# Editing a nanobody against a DUF2284 protein

How does a binder grip a surface where greasy side chains lie among charged ones and exposed backbone? Burying apolar groups pays, but polar groups stripped of water need new partners. A bacterial DUF2284 domain-containing protein poses this problem.

Target: MAEDCERVLERVMSLLKERGASDVVLVDSGDIVVDERVRLKCRVPVCDSYGKNLMCPPFVPSVAEFRKALRNYCHGILIQVSDELNETSVNAPTEEVLLPARKLHELVNMGEREAFTAGFRFAAGFIGGCCRLCDECVVLQGGTSCRFPFKARPSMEAMGIDVTATAEKAGLSVSFPIRNKVTWTGLILL

Starting nanobody: QVQLVESGGGLVQAGGSLRLSCAASGFIYPIDEMAWYRQAPGKEREWVAAIKVGSGSTRYADSVKGRFTISRDNAKNTVYLQMNSLKPEDTAVYYCNVIVYPSSSFRLDYWGQGTQVTVSA

A model of the two together, with the target as the first chain:
Amino acid sequence: MAEDCERVLERVMSLLKERGASDVVLVDSGDIVVDERVRLKCRVPVCDSYGKNLMCPPFVPSVAEFRKALRNYCHGILIQVSDELNETSVNAPTEEVLLPARKLHELVNMGEREAFTAGFRFAAGFIGGCCRLCDECVVLQGGTSCRFPFKARPSMEAMGIDVTATAEKAGLSVSFPIRNKVTWTGLILL
Amino acid sequence: QVQLVESGGGLVQAGGSLRLSCAASGFIYPIDEMAWYRQAPGKEREWVAAIKVGSGSTRYADSVKGRFTISRDNAKNTVYLQMNSLKPEDTAVYYCNVIVYPSSSFRLDYWGQGTQVTVSA
């Protein structure tokens, strides 16, 4: 039985804030900026994860397929997780940079599950960056079945979403507290 | 190690000019945007001006448009803020901000320690 859409959206957004999201914003699905050039960067030059993760190109839907699916969604919940950085942790993915990415993944899973159980059976979550649930994705040894099929999610970028433009359009800008920080962005489509 | 070093602050009479600079070093990824913010005592930090490194496009807060010019030395990763027709209201600590996307997946924001600008009546 589906609950009122507005009530479900408010409950999901409140849950995400309660569980540690740094920012949570509701957007119309039409405000999600999709651009094929995002995927061009994955091939030329080849990024670290291309062909090395089942949640990354070429194993995920094309941008054209994603665009078609996006037309059948009405809302998106943009989620950001930010954390302060020491000046020394600035030029490489370190544990300090990756911890908020893992937190974001958990929040995306949680929000998607909440929406699904409330009657949004096509709720779809997208993370920031490649899936990091395994040390090595099964695809590196020829595997085709993910070890965590209910938790693993592709990134916004893997779908061709321009994360920066989408966040700017949603009004997600640098906050006034001025410290070196890392920010990861995710999305739940409803 | 990443460093942002601001300089050029000081005391100046109203109507005068100052040029701030911020030298960015130690970045191994391309800088996306460089910006200036300012904070007066007891007030919230506010954005002043920004320049996109790739396109060179500039943006300004309304309060400084026409008086301040942001520019960049491409060879040195140094951003400048030319401040003309200074007013006592421009008195603040000015902070350099740098935005980097080491990958499309996440954003890093870096801040300098600030340089004091004081405009006397």

Structures and outcomes here are all computed, with nothing measured. Numbering runs sequentially along each chain, without an antibody scheme.

Initially, the binder's CDR3 loop pairs with the target strand carrying K181 and T183, while CDR1 meets target N91. Edits are always in the binder, and each design is compared with the parent, the best so far.

## F27T+L108M+Y110I

Q: What does F27T in CDR1 do alongside L108M+Y110I in CDR3?

A: Predicted binding is about unchanged, so the parent stays. Position 108 trades target V182 for L85, and 110 trades V90 for T88 while keeping N180. Binder I28 loses target N91, and 27 makes no lasting contact either way. The new apolar side chains seem to offer comparable packing.

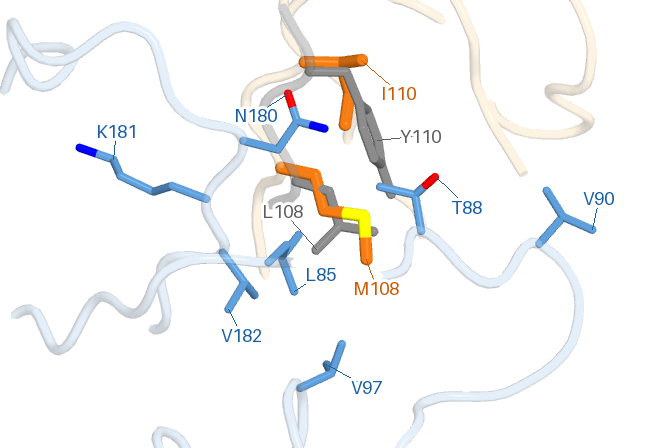
L108M+Y110I near target L85, T88, N180 and V182, with old side chains gray, new ones orange and target residues blue. Here and below, any dashes link polar atoms that lie close in one sampled model; the text follows the consensus of the predictions, so the two can differ.

## R107H+Y110S

Q: How does R107H+Y110S, in CDR3, fare?

A: Predicted affinity is much lower, with no reliable pose. In the parent, R107 pairs backbones with target T183, and Y110 rests against target V90 and N180. Serine may be too small to replace that packing, though either edit could be responsible.

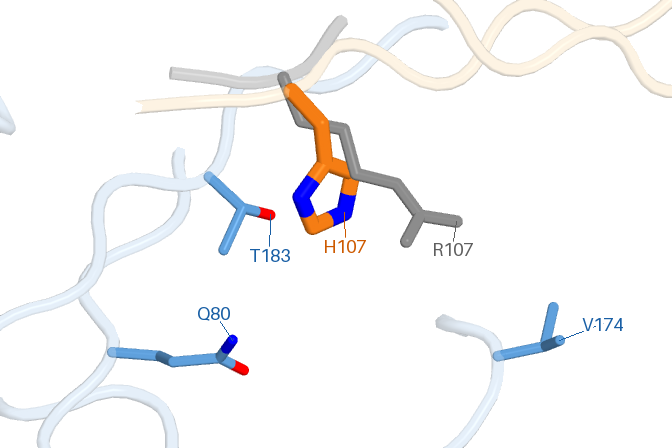
R107H beside target Q80, V174 and T183.

## F27E+D109W

Q: What if CDR1 takes F27E and CDR3 takes D109W?

A: The design is predicted to bind far more weakly, and its placement is uncertain. F27 has no stable target contact to lose, whereas D109 lies against target K181 and pairs with its backbone. Tryptophan might crowd the strand or forfeit attraction to that lysine.

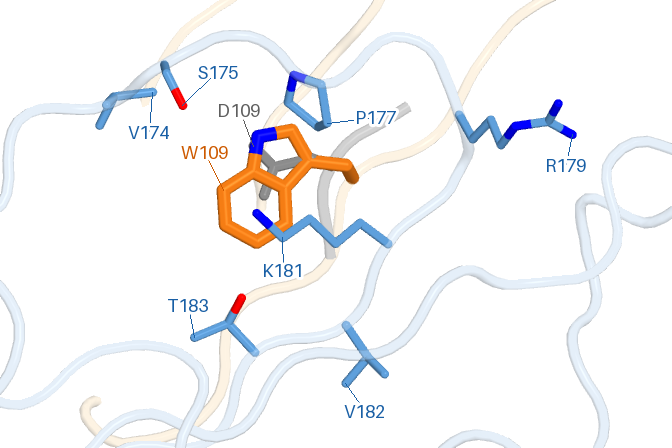
D109W near target R179, K181 and T183.

## S104K+S105P+D109G

Q: What comes of S104K+S105P+D109G, all in CDR3?

A: The combination is computed to be highly unfavorable, without a trustworthy pose. The parent's S104 grazes target E157, while S105 hydrogen-bonds to E157 and G129. Proline lacks both a hydroxyl and a backbone NH, and glycine at 109 may loosen the strand pairing.

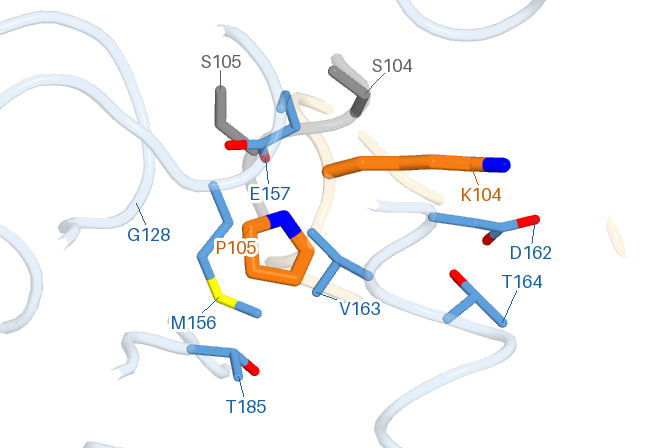
S105P and S104K, laid onto the parent's pose, near target G128, E157 and V163.

## R107K+L108G

Q: Where does R107K+L108G, in CDR3, lead?

A: Predicted binding is far weaker, and no pose is dependable. Lysine keeps the charge at 107, but glycine removes the side chain that covers target V182. Lost packing and a floppier strand are plausible causes.

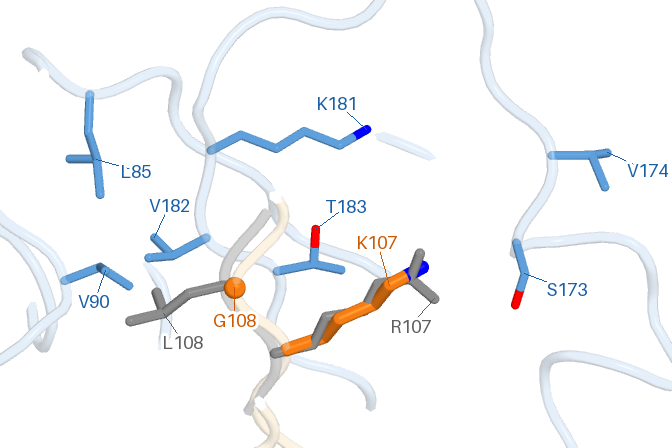
R107K+L108G near target K181, V182 and T183.

## K52L+S104T

Q: How about K52L in CDR2 with S104T in CDR3?

A: Predicted affinity holds about level, and the parent remains. Position 52 gives up a glancing contact with target E168, while threonine's methyl group may help 104 settle against target V163. Binder S105 gains backbone pairing with target T185, and binder V2 reaches T88, without net benefit.

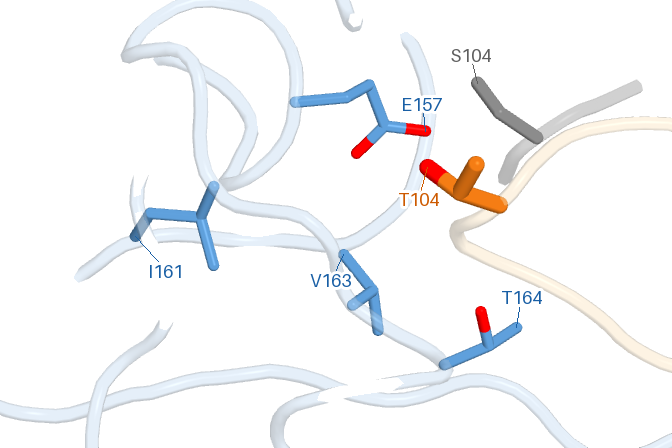
S104T near target E157, V163 and T164.

## Y101M+S104K+S105H

Q: What does Y101M+S104K+S105H do to CDR3?

A: This design is predicted to bind more weakly, with a doubtful pose. It replaces Y101, which leans on target T164, and enlarges both serines near target E157. Histidine may not fit where little S105 hydrogen-bonds, but the edits cannot be separated.

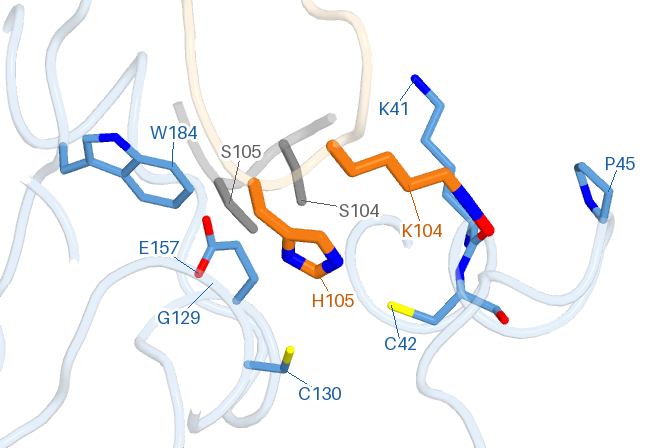
S105H and S104K near target G129, E157 and W184.

## I28L+S104H

Q: What happens with I28L in CDR1 and S104H in CDR3?

A: Predicted binding barely moves, so neither edit is kept. Leucine meets target N91 as isoleucine does, and H104 makes fuller contact with target E157. Binder S105 gains target G128 and T185, but Y110 loses V90. Position 104 apparently has room for a ring.

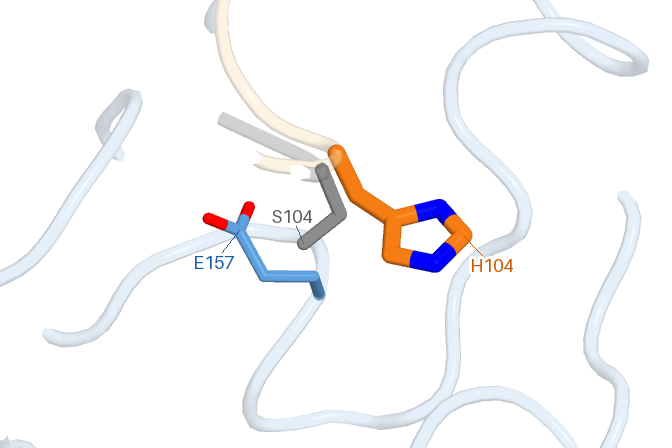
S104H beside target E157.

## Y29F+S103L

Q: What follows from Y29F in CDR1 with S103L in CDR3?

A: Predicted binding is stronger, and this becomes the parent. Without its hydroxyl, 29 loses a hydrogen bond to the backbone of target N91. L103 brushes target G129, E157 and W184, where serine had no lasting contact. Binder S104 and S105 now engage target V163, though S105 leaves W184. A better-seated loop may explain the gain.

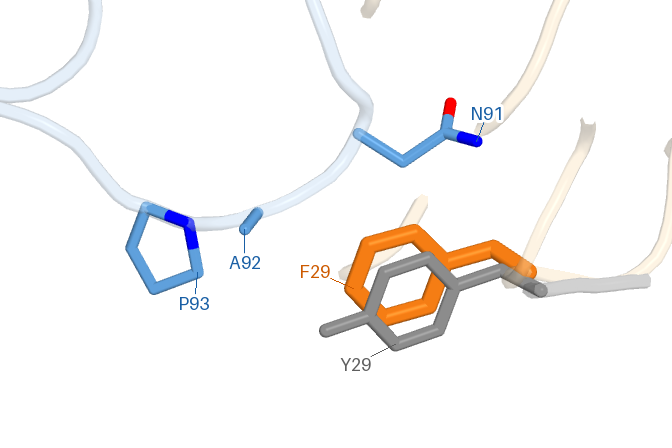
Y29F near target N91, A92 and P93.

## D32Y+F106M

Q: How does D32Y in CDR1 combine with F106M in CDR3?

A: Predicted affinity falls sharply, and the pose is unreliable. The parent's D32 has no steady target partner, while F106 sits on the apolar patch of target V97, V182 and W184. The contacts do not reveal what causes the drop.

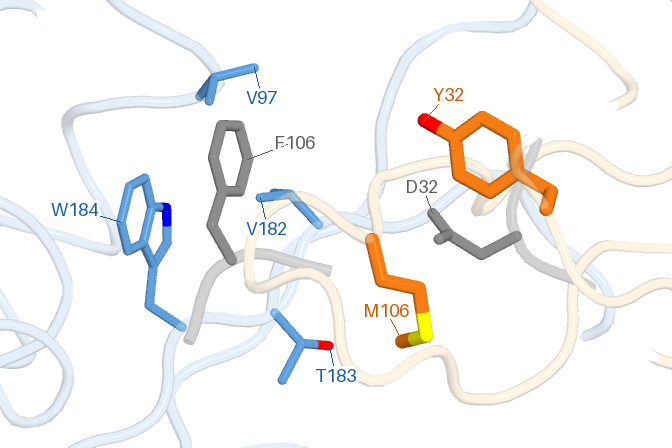
F106M and D32Y, laid onto the parent's pose, with target V97, V182 and W184.

## G26T+Y110H

Q: What about G26T in CDR1 plus Y110H in CDR3?

A: The pair is computed to be very unfavorable, with no convincing pose. In this parent, G26's backbone hydrogen-bonds to target N91 and Y110 lies on target N180. Threonine may restrict a backbone shape that glycine allows, and histidine offers less apolar surface.

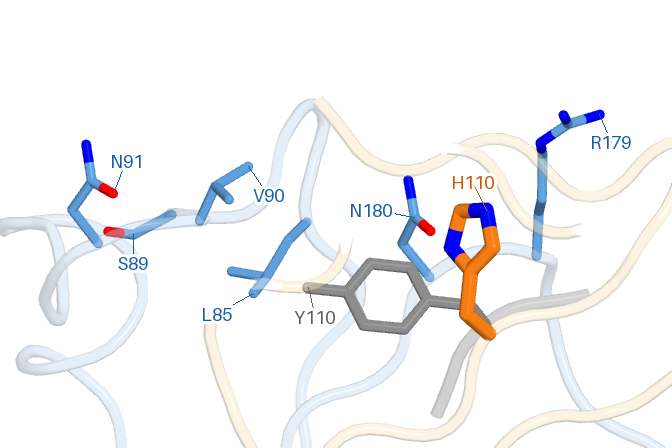
Y110H near target L85, V90 and N180.

## L103V+L108Y

Q: How do the CDR3 edits L103V+L108Y turn out?

A: The design is predicted to bind much more weakly, its pose unresolved. Valine shortens a side chain that only just reaches target W184. Tyrosine may be too bulky beside target V182, where leucine fits.

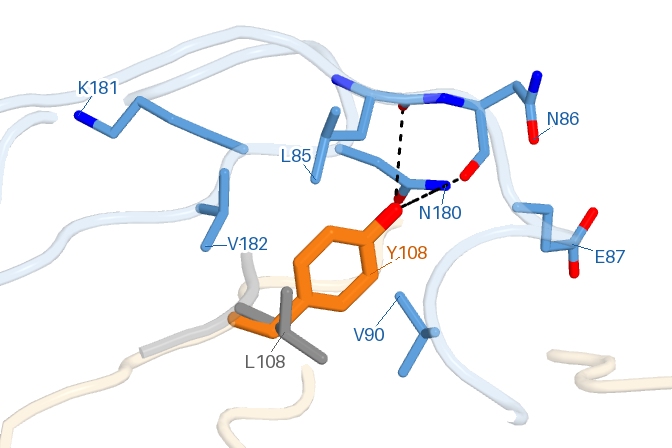
L108Y near target L85, N180 and V182.

## F29Y+Y101H+F106M

Q: What results from reverting F29Y in CDR1 and adding Y101H+F106M in CDR3?

A: The design is predicted to bind more tightly and becomes the parent. Y29 regains its hydrogen bond to target N91. H101 keeps tyrosine's packing on target T164 and adds a hydrogen bond, while flexible M106 covers the same patch as phenylalanine.

Binder L103 settles onto target W184 and S104 bonds to T164's backbone, although binder E33 nears the like-charged target E168. No single edit can be credited, but methionine is evidently acceptable at 106 in this setting.

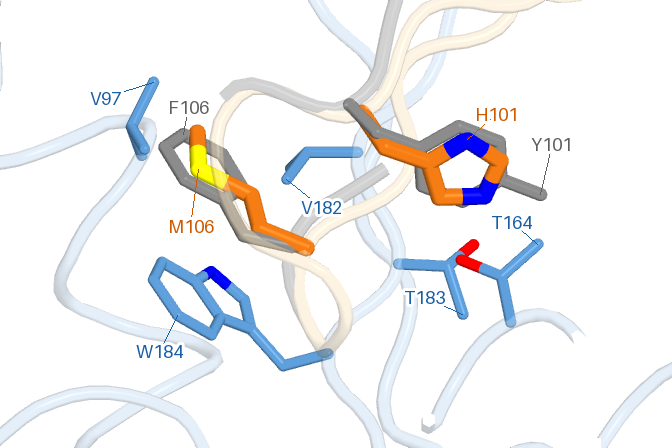
F106M and Y101H with target V97, T164, V182 and W184.

## D32Y+I99V

Q: What does D32Y in CDR1 do together with I99V in CDR3?

A: Predicted affinity is higher, making this the parent. Unlike aspartate, Y32 reaches target T164 and hydrogen-bonds to E168, and it removes a negative charge near that glutamate. Neither residue at 99 steadily touches the target, while framework Y37 gains target V174. Tyrosine is the likelier contributor, though its earlier pairing with F106M suggests that context matters.

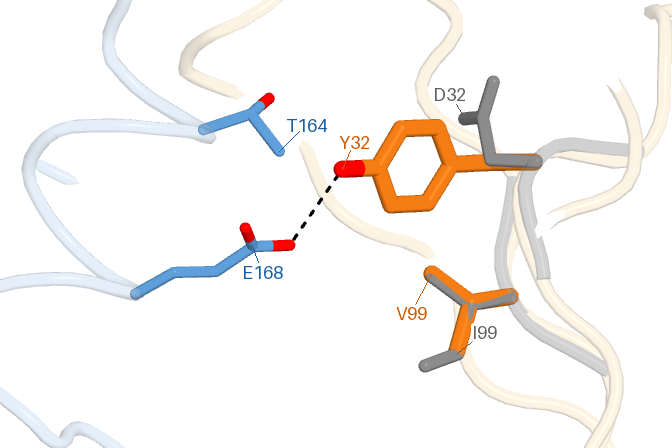
D32Y and I99V with target T164 and E168.

## K52T+M106I

Q: How does K52T in CDR2 fare with M106I in CDR3?

A: Predicted binding is much weaker, and the parent stands. In this parent K52 forms a salt bridge with target E168, which threonine cannot. I106 keeps target W184 but loses V97 and V182, and binder L103 slips off W184. Isoleucine is apolar too, so its branching or shorter reach may matter.

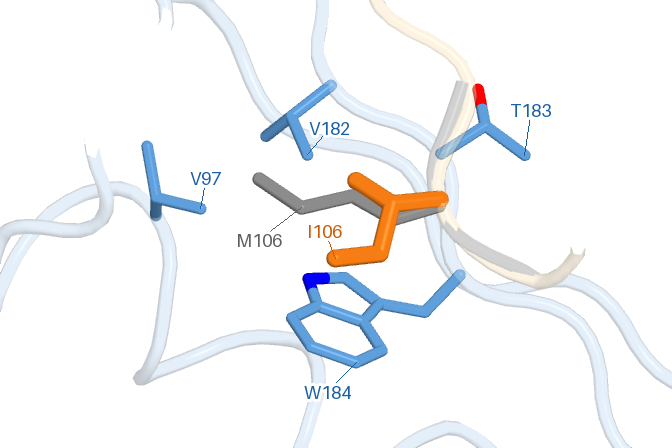
M106I with target V97, V182 and W184.

## G26S+Y32L

Q: What is the effect of G26S+Y32L, both in CDR1?

A: The edits are computed to be strongly unfavorable and are dropped. L32 loses target T164 and E168, probably for want of tyrosine's length and hydroxyl. Position 26 shifts its light touch from target N91 to V90. Binder Y29 no longer rests on N91, nor Y37 on V174.

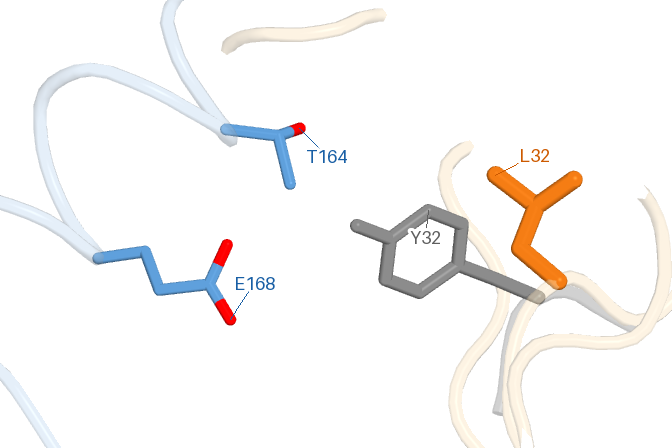
Y32L near target T164 and E168.

## What this target wants

The best design carries D32Y+I99V+Y101H+S103L+F106M. It is predicted to bind far more tightly than the start, with a confidently modelled interface.

Final nanobody: QVQLVESGGGLVQAGGSLRLSCAASGFIYPIYEMAWYRQAPGKEREWVAAIKVGSGSTRYADSVKGRFTISRDNAKNTVYLQMNSLKPEDTAVYYCNVVVHPLSSMRLDYWGQGTQVTVSA

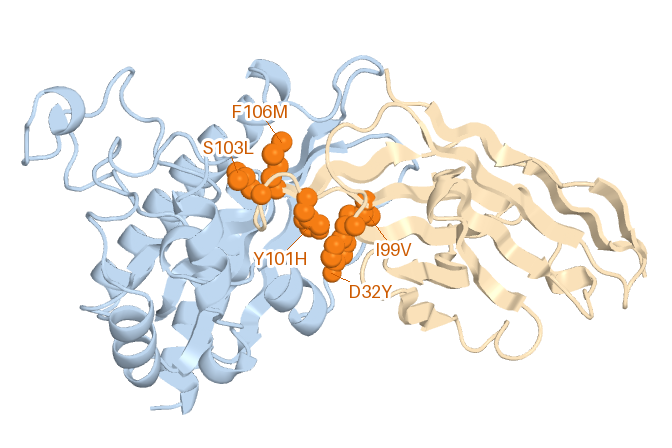
The whole final complex, with the target pale blue, the binder pale orange and side chains that differ from the start as orange spheres.

The predictions favor a CDR3 whose R107 and D109 pair backbones with target T183 and K181, supported by framework R45, Y95 and W111 around target I178. Position 106 wants methionine or phenylalanine spanning target V97, V182 and W184. Leucine suits 103, leucine or methionine suits 108, and tyrosine or isoleucine suits 110.

Polar partners complete the modelled fit: small S105 at target G129 and E157, H101 and S104 at T164, and Y32 and K52 at E168.

Because edits came in groups, the warnings are tentative. The predictions argue against glycine at 108 or 109, large aromatics there, replacing G26 or S105, serine or histidine at 110, isoleucine at 106, and stripping target E168 of its partners.